The target is Putative ATP-dependent zinc protease domain-containing protein.

Target sequence: MSKRSRDLLRVGWREVVALPDLTGARIPAKIDTGARTSSLHATEIERFDRDGHRMLRFQLDIGDGRSEPVTVEVPRADQRVVTSSNGEAQTRYIIKTSLRIGDTVFPAEFSLADRSDMKFPILVGRMALRSRFLVDSGRSYLQSSAEERKRILHT

Starting minibinder: QRDYRLTIDGGRIRFDGPNGLRIIRKVPDRRTRERAVANFARLVAGRPDAAEIVAEYRRLLAEALR

Structures and outcomes here are computed rather than measured, with each verdict on binding drawn from a predicted interface.

The first mutant, G20Y/I24G, ranks far worse than the starting design, which remains the parent. In the parent, binder loop residue G20 hydrogen-bonds through its backbone to target R50, while I24, on the binder's third strand, pairs backbone to backbone with target T71 and rests against it. The mutant cannot be placed reliably on the target. Glycine may loosen the strand, or tyrosine may crowd the loop, but their effects cannot be separated.

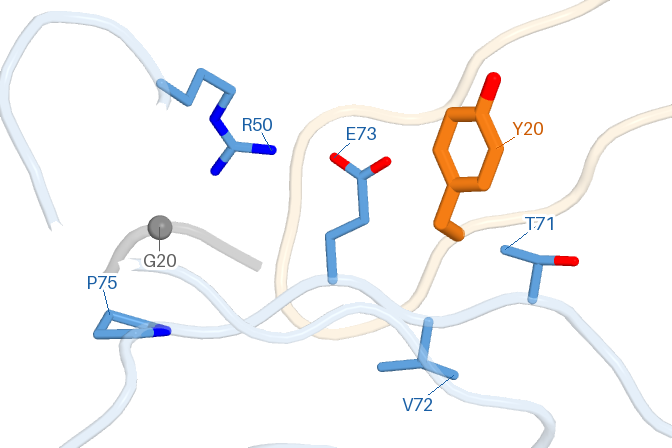
G20Y beside target R50, T71, V72, E73 and P75, with the old side chain in gray, the new one in orange and target residues in blue. In every panel, a dashed line is a polar contact in that particular model; a bond that most other predictions lack is treated as absent in the text.

I23L is predicted to improve binding. On the third strand, isoleucine only grazes target L22, V70 and T71, whereas leucine settles against target V70 and V72. Leucine branches one carbon farther from the backbone, which probably puts its methyl groups within better reach of the two valines. This mutant becomes the parent.

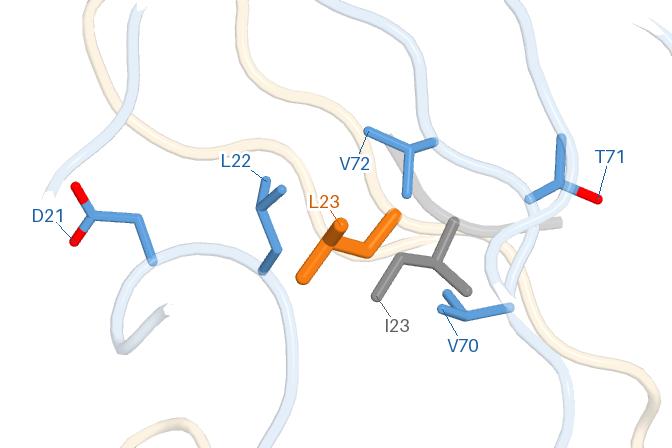
I23L with target D21, L22, V70, T71 and V72.

L23D brings a large predicted loss. Leucine's contact with target V70 and V72 gives way to a complex with no dependable arrangement. A likely reason is that aspartate would have to shed water to sit against valines that offer its charge no partner.

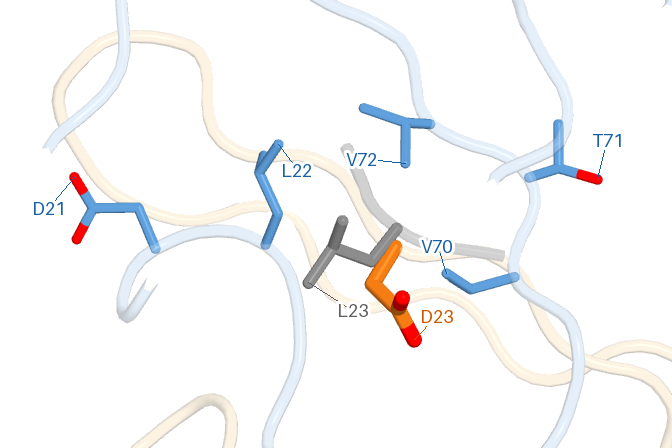
L23D near target L22, V70 and V72.

R22M ranks far lower than the parent. Binder R22, also on the third strand, holds target E73 through both a backbone hydrogen bond and a salt bridge, and lies against target R50 despite their shared positive charge. With methionine, the binder's position becomes uncertain. Methionine retains a long side chain and the same backbone groups, so the missing salt bridge is a plausible cause.

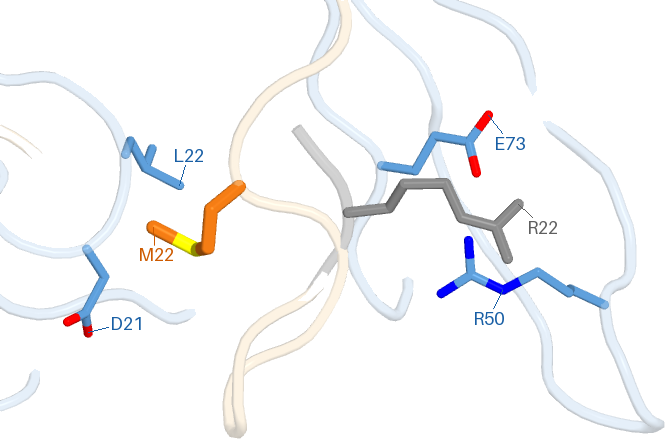
R22M alongside target D21, L22, R50 and E73.

I24R is predicted to impair binding severely. The parent's I24 bonds to the backbone of target T71 and leans on that residue, but the mutant finds no convincing fit. Isoleucine is β-branched and favors an extended strand, so flexible, charged arginine may support this pairing less well.

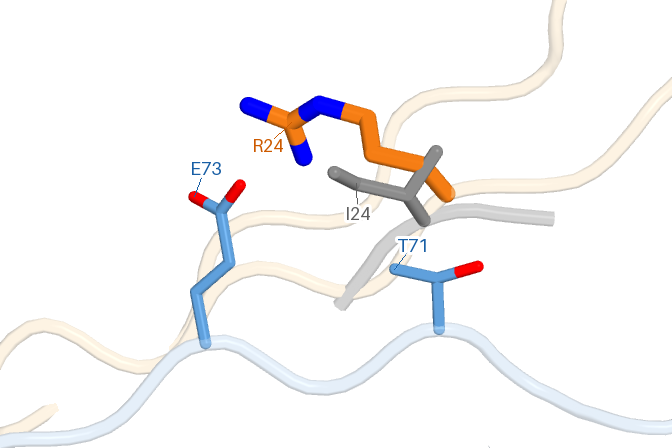
I24R with target T71 and E73.

The double mutant L23N/I24Q ranks much worse. It puts polar amides in place of the hydrophobic side chains that meet target V70, T71 and V72, and no well-defined complex emerges. Loss of nonpolar packing is a reasonable explanation, although the share of each mutation is unknown.

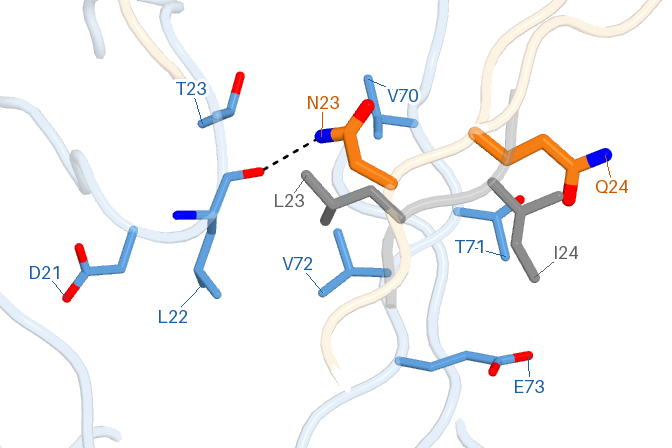
L23N/I24Q near target L22 and the strand from V70 to E73.

R58E leaves the ranking essentially unchanged. The position lies on the binder's second helix, where neither arginine nor glutamate makes lasting contact with the target, which probably explains why a charge reversal is tolerated. The parent keeps R58.

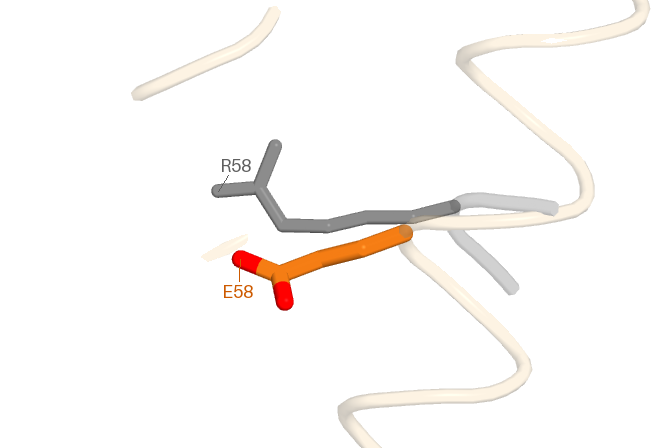
R58E on the binder, with no target residue near enough to be drawn.

R22E/R35Q gives a steep predicted loss, and the binding mode becomes unclear. R35, on the binder's first helix, has no consistent partner in this parent, whereas R22 forms the salt bridge with target E73. Glutamate would turn that attraction into repulsion. Together with R22M, this points toward position 22, though R35Q may contribute.

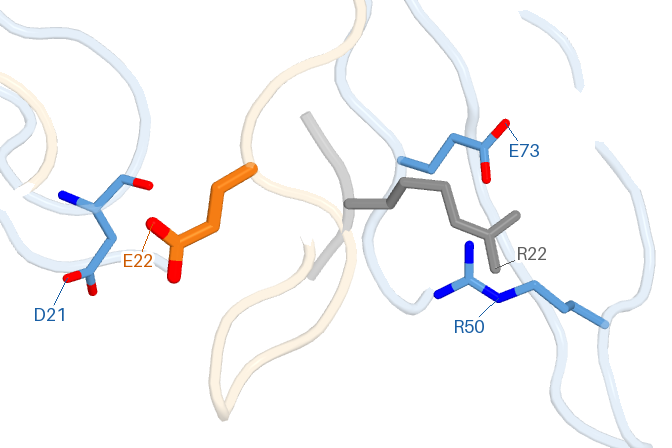
R22E beside target D21, R50 and E73.

L43E ranks far below the parent. L43 extends from the binder's first helix to rest on target loop residue T23, and with glutamate there the model cannot settle on a placement. The carboxylate may be poorly accommodated at a packed site, particularly with acidic target D21 nearby.

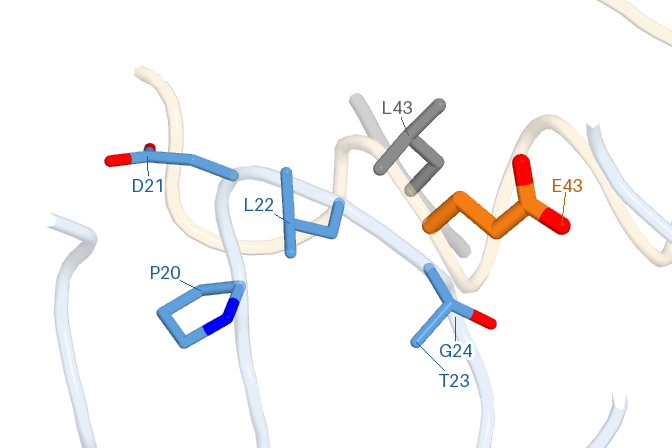
L43E with the target stretch from P20 to G24.

L23F/I24L is predicted to impair binding sharply. Both positions stay hydrophobic, yet the parent's packing along target V70, T71 and V72 is replaced by an ill-defined interface. Shape therefore seems to matter too. Phenylalanine may be too bulky for the valines, or leucine may miss isoleucine's β-branch, but neither mutation is tested alone.

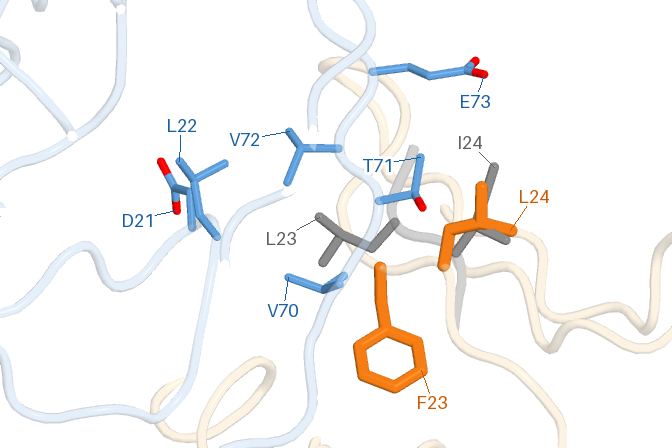
L23F/I24L alongside target L22, V70, T71, V72 and E73.

G20N yields a predicted gain. Asparagine preserves the backbone hydrogen bond to target R50 and adds contact with target M55 and P75, which glycine has no side chain to reach. Elsewhere, binder R35 now meets target R66 and binder L43 meets target D21, while binder R22 stops packing against target R50 and binder R42 approaches the like-charged target R26. The extra surface covered by the loop probably accounts for the gain. G20N joins I23L in the parent.

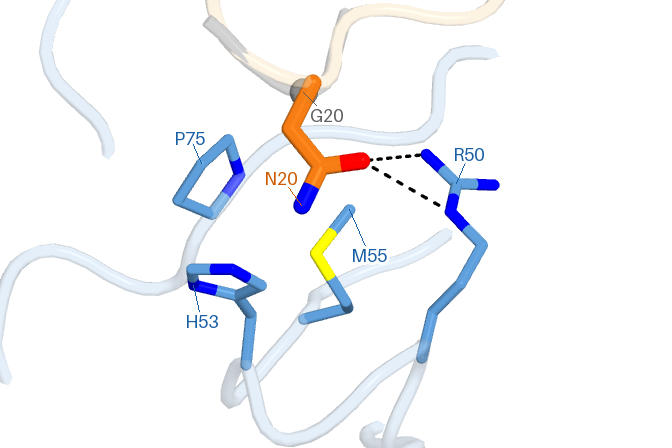
G20N among target R50, H53, M55 and P75.

G17M is predicted to impair binding greatly. Binder G17, on the second strand, has no persistent contact with the target, yet the mutant lacks a reliable docked position. The contacts do not explain this result. One possibility is that the binder's own fold has no room for methionine here.

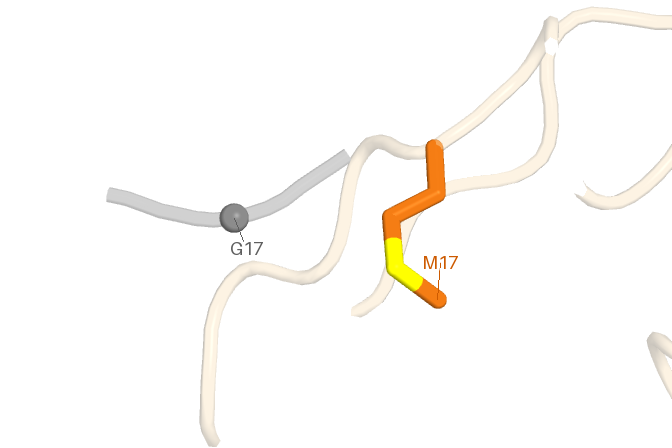
G17M on the binder, with no target residue close enough to appear.

L21H/I24R ranks much lower. In the parent, L21 on the binder's third strand sits lightly against target D21, L22, V72, E73 and V74, and binder I24 pairs with the backbone of target T71. The mutant's interface is too uncertain to describe. Since I24R alone ranks far worse in the previous parent, this result says little about histidine.

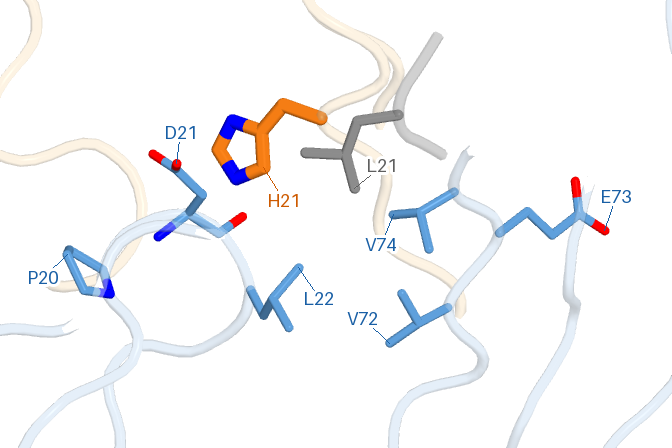
L21H near target D21, L22, V72, E73 and V74.

L21A produces a large predicted loss. Alanine still brushes target E73 and V74 but no longer reaches target D21, L22 or V72. The first helix is affected too, as binder R35 loses its contact with target R66 and binder L43 its contact with target L22. Although its own contacts are faint, leucine may fill space that keeps strand and helix seated together.

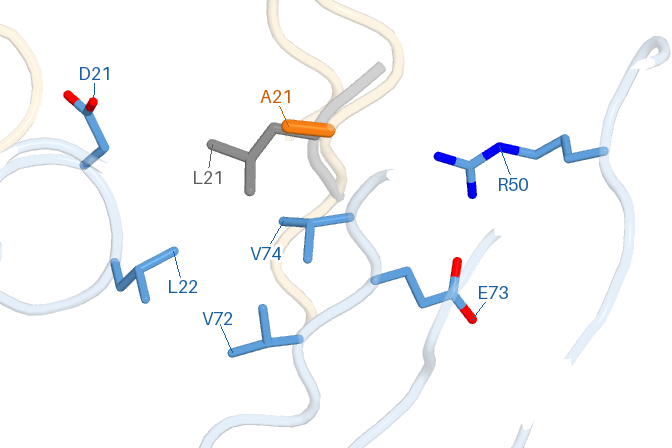
L21A with target D21, L22, R50, V72, E73 and V74.

Q1M/R42K ranks higher than the parent. At binder position 1, neither residue engages the target consistently. On the first helix, R42 lies against target G24 and hydrogen-bonds to its backbone, but sits close to the positive charges of target R26 and R151. K42 instead makes a backbone hydrogen bond with target A25 and a salt bridge with target D64, though it has a like-charged neighbor in target R66.

Other contacts shift as well. Binder L21 now presses against target L22, binder R22 regains contact with target R50, and binder R25 bonds to the backbone of target E68. Binder L23, R35 and L43 give up packing with target L22, R66 and D21, respectively. The more favorable charge environment at position 42 is a plausible source of the predicted gain, but neither mutation is tested alone. Both are carried forward.

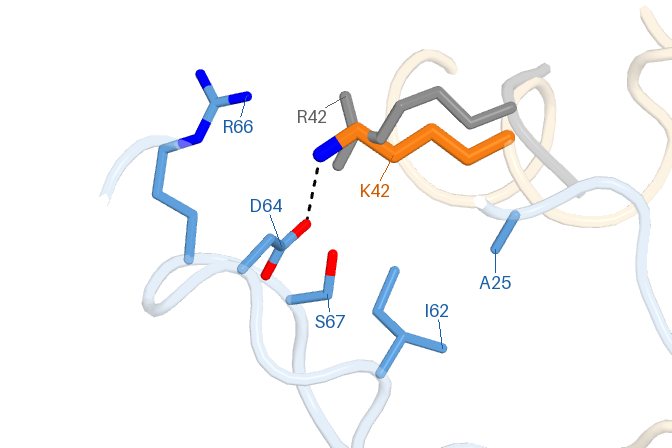
R42K beside target A25, I62, D64, R66 and S67.

L23K ranks far worse than the parent. Leucine covers target V70 and V72, whereas the lysine mutant has no trustworthy placement. As with aspartate, the likely cost is a charge held against a nonpolar surface, whatever its sign.

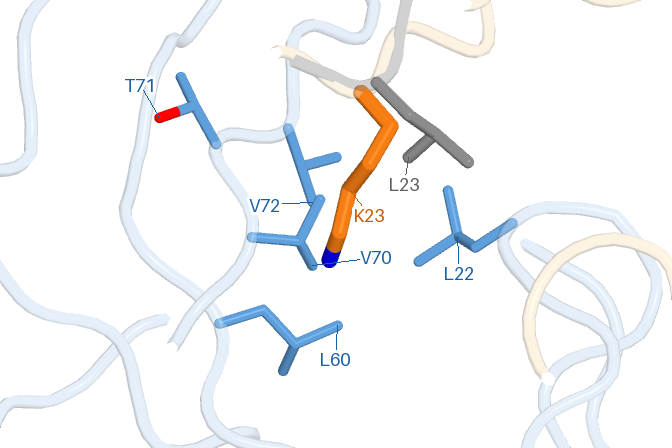
L23K near target L22, L60, V70, T71 and V72.

The best design overall carries Q1M/G20N/I23L/R42K. It ranks far higher than the starting design, and its interface is predicted with confidence.

Final minibinder: MRDYRLTIDGGRIRFDGPNNLRLIRKVPDRRTRERAVANFAKLVAGRPDAAEIVAEYRRLLAEALR

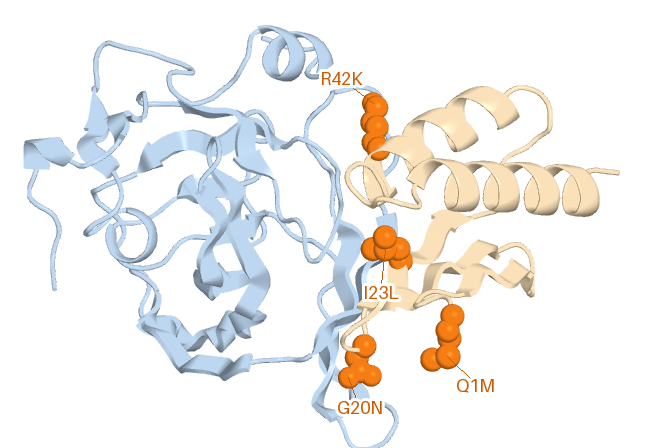
The whole final complex, with the target in pale blue, the binder in pale orange and the side chains that differ from the start as orange spheres.

The predictions favor a binder whose third strand pairs with the target strand from V70 to E73. On that binder strand they prefer leucine at 21 against target L22, arginine at 22 for the salt bridge with target E73, leucine at 23 over target V70 and V72, and β-branched isoleucine at 24 against target T71. Binder R25 extends the contact by bonding to the backbone of target E68 and P69, and in the preceding loop, asparagine at 20 reaches target H53, M55 and P75.

On the first helix, the predictions favor nonpolar leucine at 43, beside target T23 and V70, and possibly lysine at 42, opposite target D64. Binder N39, which is never varied, hydrogen-bonds to target S67. The predictions disfavor either charge at binder position 23, loss of the positive charge at 22, arginine at 24, a small side chain at 21, an acid at 43 and methionine in place of G17.